A tyrosine in a loop, flanked by a histidine and a proline, marks this site on an N-acetyltransferase domain-containing protein. Facing it is a helical minibinder of 71 residues.

The target's sequence is: MKIIETERLYLRELLIDDKKELMKVLSNPESMEFYPNPFSEEKVEKWIQWNIENYKKYKHGLWAVILKEGEVFIGDCGITIQNIGDETVPEIGFHIIKEYCNRGFATEAALACKEYAFKILHYPEIFSYTAVRNIPSQKVAEKIGMRIYKYFEKYGEKQIVRVASNKVP

The starting binder is: MSIKELFEEMLKNPNDPRAIRKLFYQALKQNPPEAFEIFRKLFKANSDRGFNEEQRKAFRQIFREVLKKLQ

Co-folded model of the target and the binder:
């Protein structure tokens, strides 16, 4: 079932059977450069289960990102509940398989998730964070209209947090 | 007071952040998931008519407290 549809993409709930496709990004050391380690197969399984529980609890989580042309699994993107220092907030996250990077897909998916948070979930704010050195991820947050909010420490390095406010009329 | 009754009481003064905060904390103590759904409905209803800065601040604070309780 499609949760979100864009020009080139649709987002659907993750399934257990997505493990092998999702490992193409989460188990790839280059794609996971800004994390302590790439995910083992078991950790990818737990990641999928965690999101299945998120769908029940929050009515959102990270979703499978599907390229409509060819029905190709290209990564995950969505909204999860995160701790940024002492604050608990909804956060847009994404992981796009390397072969599909730099084609605007992360920005397209993340923008749609921002709009979903505001128009469907009626959230007053949405956040994004990443390591300060993760320039590509910062560019995505900037392109979808998020502004710098604060910094905090995670994984032994400084993280930059951006925020967007719901400006419903 | 039931969750439904708290929601209806909040609707009587939808632009009064102090009244909403008080009733909302009662809903949070009773049933955090249901209080979260009430928050989203109240935010939507008030945003259709425009928020002033005091209201926006109050709703952001409540929202973060609900997420922390649900986590």
């Amino acid at each position: 079932m499609k949760i979100i549809e864009t020009e080139r993409l649709y987002l659907r709930e993750l399934l257990i059977d997505d493990k092998k496709e999702l490992m193409k990004v989460l188990s790839n050391p280059e794609s996971m450069e800004f994390y302590p380690n790439p995910f083992s197969e078991e950790k990818v399984e737990k990641w999928i289960q965690w999101n299945i529980e998120n769908y029940k609890k929050y009515k959102h989580g990270l979703w499978a990102v599907i390229l409509k042309e060819g029905e190709v699994f290209i990564g995950d993107c969505g909204i999860t509940i995160q701790n940024i220092g002492d604050e608990t907030v909804p956060e847009i996250g994404f992981h796009i398989i390397k072969e599909y990077c730099n084609r605007g897909f992360a920005t397209e998916a993340a923008l749609a998730c921002k709009e979903y948070a505001f128009k469907i979930l009626h959230y007053p704010e949405i956040f994004s964070y990443t390591a300060v050195r993760n320039i590509p991820s910062q560019k995505v947050a900037e392109k979808i209209g998020m502004r710098i909010y604060k910094y905090f420490e995670k994984y032994g390095e400084k993280q930059i947090v951006r925020v967007a406010s719901n400006k419903v009329p | 007071m039931s969750i439904k009754e708290l929601f209806e009481e909040m609707l009587k003064n939808p632009n009064d952040p102090r009244a909403i905060r008080k009733l909302f904390y009662q809903a949070l103590k009773q049933n955090p998931p249901e209080a979260f759904e009430i928050f989203r409905k109240l935010f939507k209803a008030n945003s259709d008519r425009g928020f002033n800065e005091e209201q926006r601040k109050a709703f952001r604070q409540i929202f973060r407290e609900v997420l922390k309780k649900l986590q």

Every structure and binding effect here is predicted from modelled interfaces, not measured.

Initially, the binder's third helix lies against the target's Leu121, His122, Tyr123 and Pro124. Its fourth helix shares that loop and also reaches the target's acidic Glu87 and Glu125 and nonpolar Ile81, Val89 and Pro90. Each step mutates the best binder so far, called the baseline, and is judged against it.

Step 1 changes arginine 40 to histidine and glycine 50 to methionine, and is predicted to be harmful. Arg40 hydrogen-bonds to the backbone of target Leu121, while Gly50 only grazes the target. Histidine may be too short for that bond, but the variant has no reliable placement to confirm this.

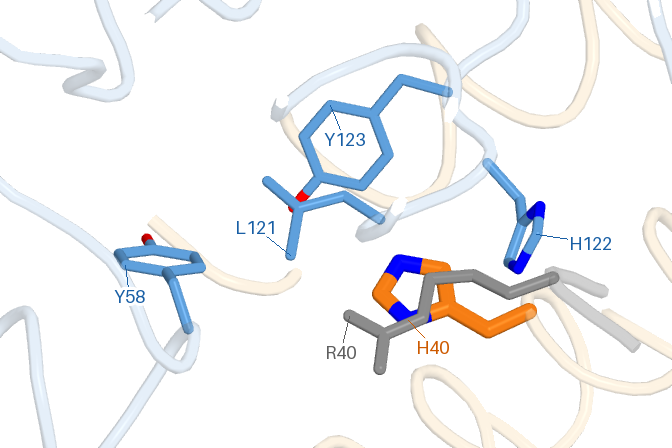
Arginine 40 to histidine, with the old side chain gray, the new one orange, and target residues including Leu121 and Tyr123 blue. Each close-up shows one of several predicted models, with close polar atoms joined by dashes; the text counts only contacts that most of the models share.

In step 2, phenylalanine 39 to methionine with arginine 40 to glutamine is predicted to be helpful. Position 39 gives up its contact with target Pro124, and position 40 its hydrogen bond to target Leu121. These losses do not explain the gain, but both mutations enter the baseline.

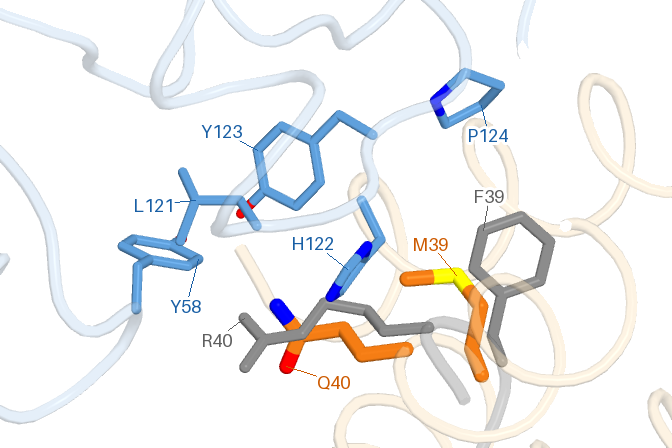
Arginine 40 to glutamine and phenylalanine 39 to methionine, beside target Leu121 through Pro124.

Step 3, lysine 44 to leucine plus phenylalanine 63 to valine, is predicted to be very harmful. Lys44 rests on target His122, and Phe63 spans target Pro90, Tyr123 and Pro124. Valine may lack the reach, though the variant's position is uncertain and either mutation could be responsible.

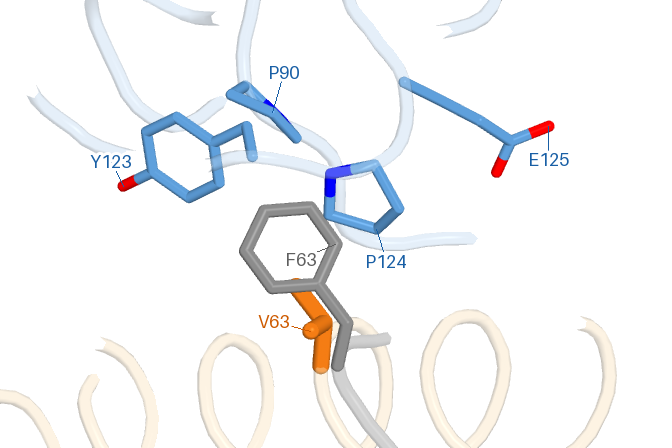
Phenylalanine 63 to valine, near target Pro90, Tyr123 and Pro124.

Phenylalanine 36 to tryptophan and asparagine 46 to glycine make up step 4, and the prediction is that they are harmful together. Phe36 leans on target Tyr123, whereas Asn46 hardly meets the target. No dependable arrangement emerges; a larger ring might crowd the tyrosine, or glycine might loosen the helix.

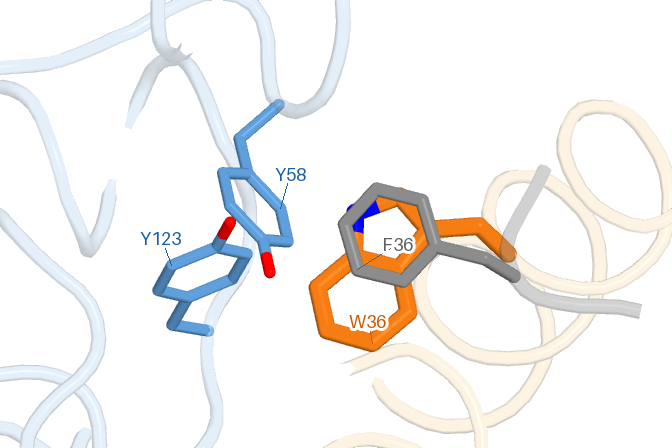
Phenylalanine 36 to tryptophan, beside target Tyr58 and Tyr123.

Step 5 pairs phenylalanine 43 with a change to histidine and leucine 70 with one to alanine, and is predicted to be strongly harmful. Phe43 covers target His122 and Pro124, and Leu70 lies against target Lys57 and Tyr58. Both mutations remove nonpolar surface, a plausible cost, although the resulting complex is too uncertain to interpret.

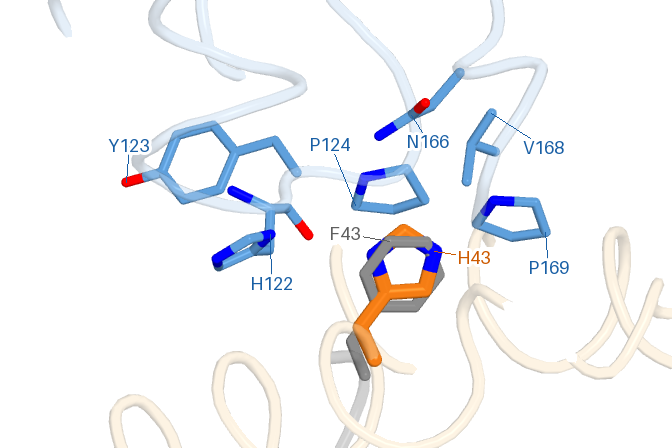
Phenylalanine 43 to histidine, by target His122, Tyr123 and Pro124.

In step 6, returning glutamine 40 to arginine while changing serine 47 to lysine is predicted to be harmful. Arg40 regains its bond to target Leu121 and Lys47 meets target Val168 and Pro169, but binder Phe63 leaves target Pro90. The new contacts may not repay that loss, and the step 2 baseline stands.

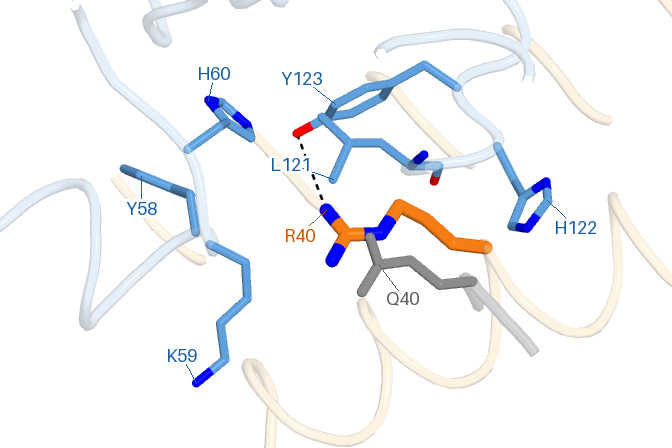
Glutamine 40 to arginine, near target Leu121, His122 and Tyr123.

Step 7 brings phenylalanine 51 to isoleucine and phenylalanine 63 to glutamine, a combination predicted to be helpful. Position 51 loses only a glancing contact. Gln63 still lies against target Pro90, Tyr123 and Pro124 and adds a hydrogen bond to the backbone of target Glu125, which a phenyl ring cannot offer. Binder Met39 also settles on target Tyr123, and binder Gln40 bonds to the backbone of target Leu121. The new bonds may explain the gain, and both mutations are kept.

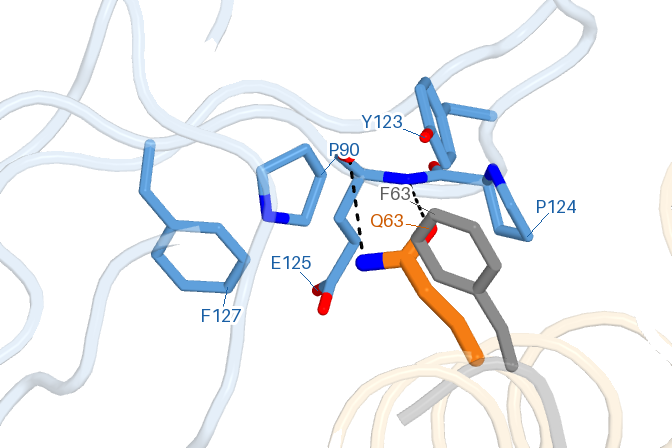
Phenylalanine 63 to glutamine, among target Pro90, Tyr123, Pro124 and Glu125.

On its own in step 8, phenylalanine 36 to leucine is predicted to be helpful. Leucine touches target Tyr58 and Tyr123 as the ring did, while binder Met39 gains target Pro124 and binder Gln40 gains target His122. A smaller nonpolar side chain perhaps lets the helix sit closer. Leu36 joins the baseline.

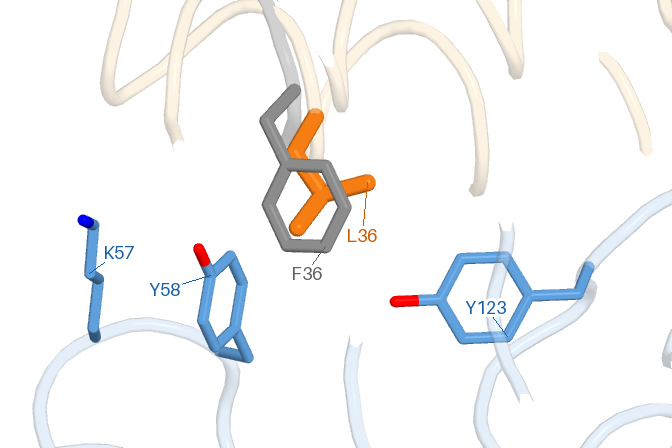
Phenylalanine 36 to leucine, beside target Lys57, Tyr58 and Tyr123.

Step 9, methionine 39 to tyrosine with phenylalanine 59 to leucine, is predicted to be very harmful. Both original residues press on target Pro124, and the variant cannot be placed reliably. Tyrosine may fit less easily than flexible methionine, or leucine may cover the proline poorly.

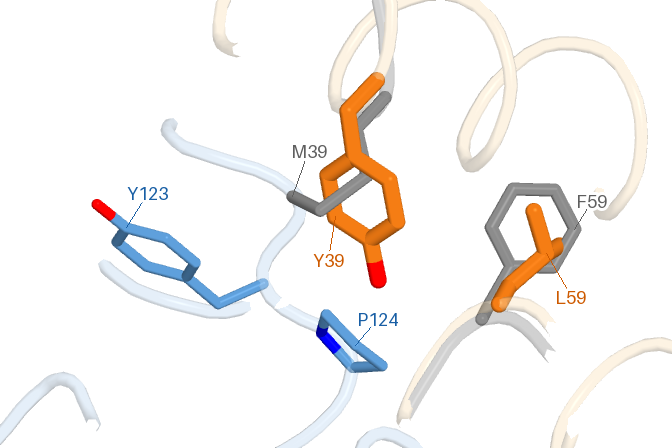
Methionine 39 to tyrosine and phenylalanine 59 to leucine, at target Tyr123 and Pro124.

For step 10, arginine 56 to leucine and leucine 67 to aspartate are together predicted to be severely harmful. Arg56 bonds to the backbone of target Asn166, and Leu67 nestles among target residues including Ile81, Val89 and Pro90. Leucine's side chain cannot make that bond, and burying a charge in a nonpolar patch is usually costly. Without a trustworthy model of the variant, both explanations remain inferences.

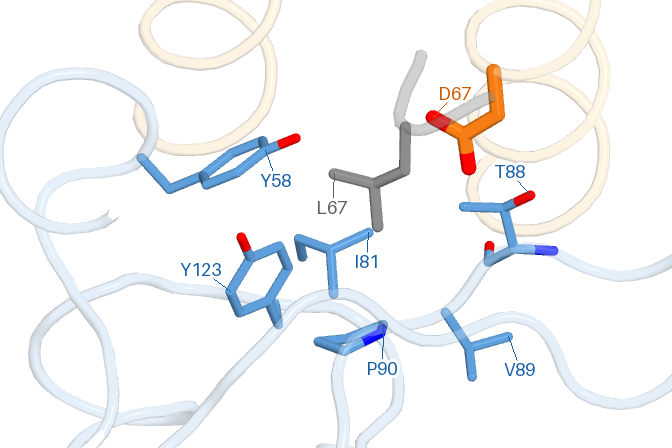
Leucine 67 to aspartate, overlaid on the baseline's pose near target Ile81, Val89 and Pro90.

Step 11 changes leucine 36 to aspartate and arginine 64 to lysine, and is predicted to be very harmful. Leu36 faces the target's tyrosines, while Arg64 forms salt bridges with target Glu87 and Glu125 and a hydrogen bond with target Tyr149. The new arrangement is unclear, but aspartate probably suits the rings poorly, and lysine may not reproduce arginine's branching network.

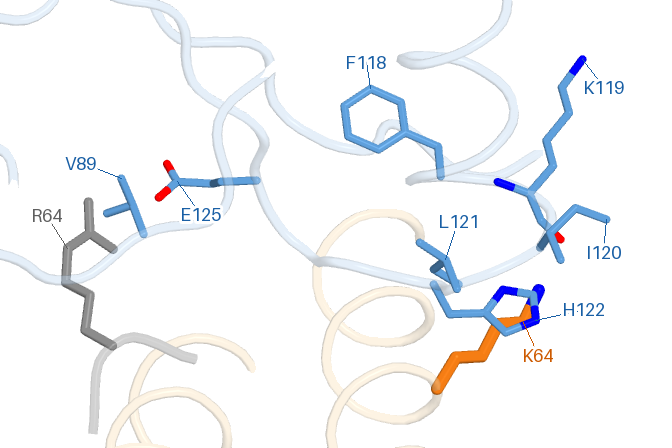
Arginine 64 to lysine, overlaid on the baseline's pose, with target residues including Val89 and Glu125.

In step 12, phenylalanine 59 to leucine plus leucine 67 to histidine is predicted to be strongly harmful. This alters the ring on target Pro124 and puts a polar group where Leu67 meets the nonpolar patch. No clear binding position results, and because neither mutation is tried alone, their effects cannot be separated.

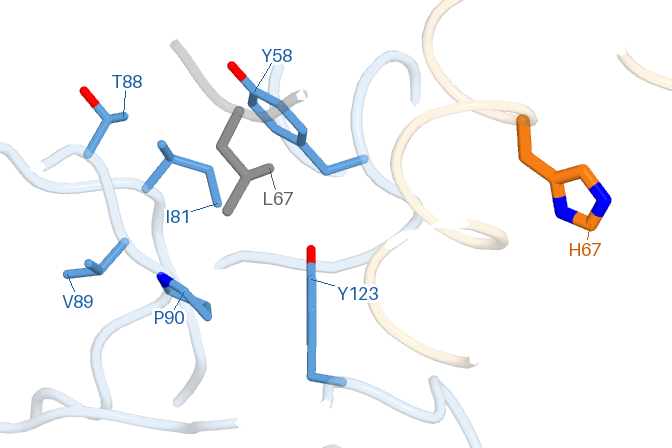
Leucine 67 to histidine, overlaid on the baseline's pose by target Ile81, Val89 and Pro90.

Step 13 is a single mutation, phenylalanine 43 to leucine, and it is predicted to be very harmful. The ring reaches target Tyr123, Pro124, Asn166 and Val168, whereas leucine keeps only the proline. Binder Leu36 and Gln40 lose packing too. Being nonpolar is apparently not enough here, and the broad ring may help seat the whole helix.

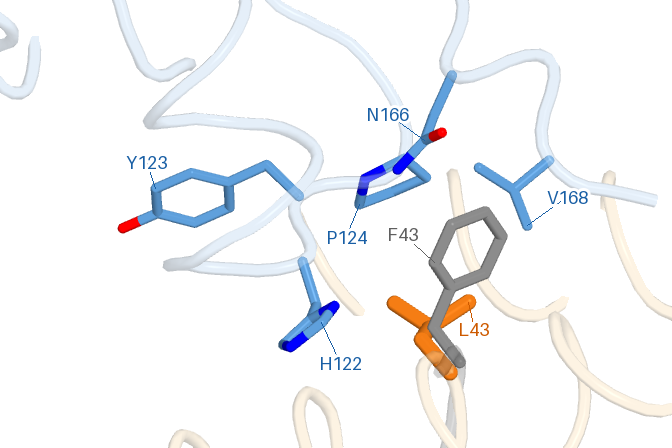
Phenylalanine 43 to leucine, among target Tyr123, Pro124, Asn166 and Val168.

Aspartate 48 to glutamate and arginine 56 to tyrosine arrive in step 14, which is predicted to be helpful. Position 48 has no lasting target contact before or after. Tyr56 trades arginine's bond to target Asn166 for hydrogen bonds to target Ser165 and the Pro124 backbone, and lies against target Pro124 and Lys167. Binder Glu53 gains a salt bridge to that lysine. Tyrosine is the likelier contributor, and both mutations carry forward.

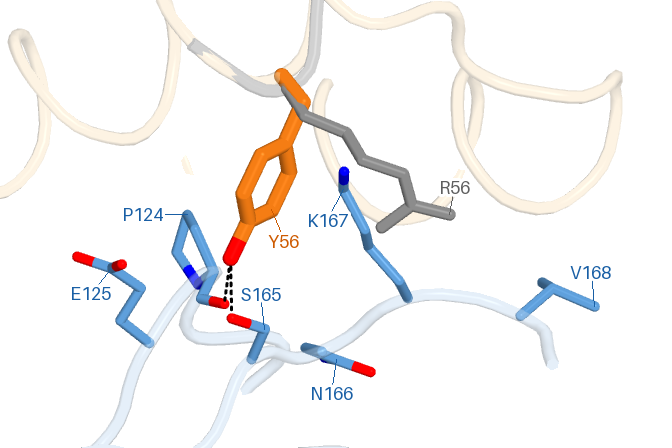
Arginine 56 to tyrosine, near target Pro124, Ser165, Asn166 and Lys167.

Step 15, methionine 10 to alanine with phenylalanine 43 to asparagine, is predicted to be severely harmful. Position 10 stays out of the interface. Asn43 bonds to the backbone of target His122 but abandons target Tyr123, Pro124 and Asn166, and the binder also loses Glu53's salt bridge and Tyr56's bond to the target backbone. Losing the ring is the probable cause, as in step 13.

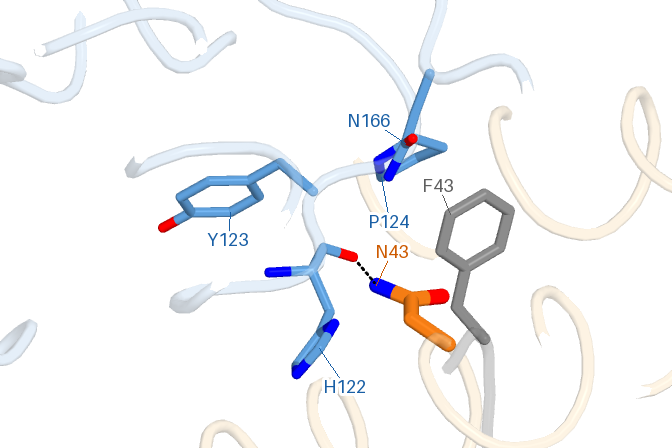
Phenylalanine 43 to asparagine, beside target His122, Tyr123, Pro124 and Asn166.

In step 16, lysine 44 to glycine with leucine 70 to alanine is predicted to be harmful. Gly44 merely brushes target His122, where lysine rested. Ala70 keeps the backbone hydrogen bond to target Lys57 but no longer reaches target Tyr58. Lost packing at either position could explain the decline, and the baseline is unchanged.

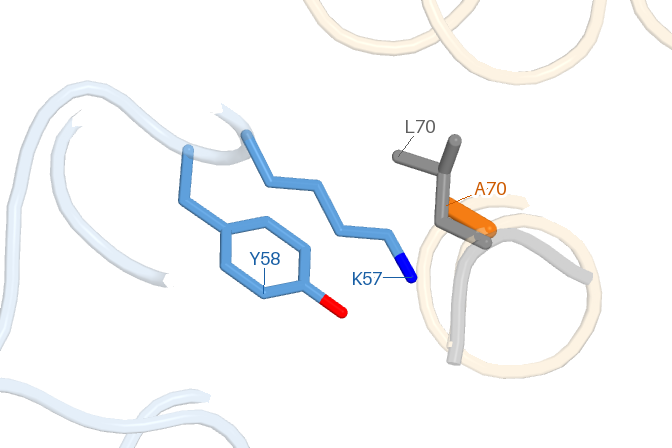
Leucine 70 to alanine, next to target Lys57 and Tyr58.

The best design is the one from step 14, which has a confidently modelled interface and is predicted to be far better than the start. It carries Leu36, Met39, Gln40, Glu48, Ile51, Tyr56 and Gln63.

Its sequence is: MSIKELFEEMLKNPNDPRAIRKLFYQALKQNPPEALEIMQKLFKANSERGINEEQYKAFRQIQREVLKKLQ

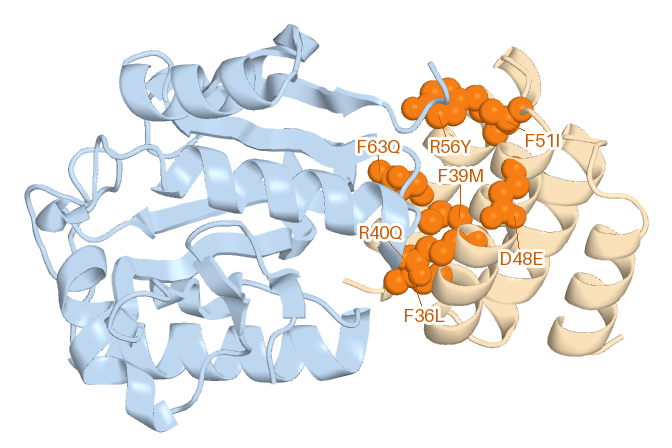
The final complex, with the target pale blue, the binder pale orange and side chains that differ from the start as orange spheres.

The predictions favor a binder that surrounds the target's Tyr123 and Pro124 with well-fitted side chains. The clearest preference is phenylalanine at binder position 43, supported by Met39 and Phe59. At binder position 36, leucine does better than phenylalanine, although it is not among the final model's main contacts. Binder Leu67 supplies nonpolar bulk for target Ile81, Val89 and Pro90, while binder Leu70 and Lys44 have the length to reach target Tyr58 and His122, respectively.

Polar residues appear to work where they both pack and hydrogen-bond to the target's backbone, as binder Gln40, Tyr56 and Gln63 do. Charges are matched around them, with binder Arg60 and Arg64 facing the target's glutamates and binder Glu53 facing target Lys167.

Above all, the predictions argue against smaller or polar replacements for binder Phe43. Less certainly, since these mutations come in pairs, they also disfavor charged or polar residues at 67, tryptophan or aspartate at 36, tyrosine at 39, valine at 63, lysine at 64, and trimming the side chains at 44, 59 or 70.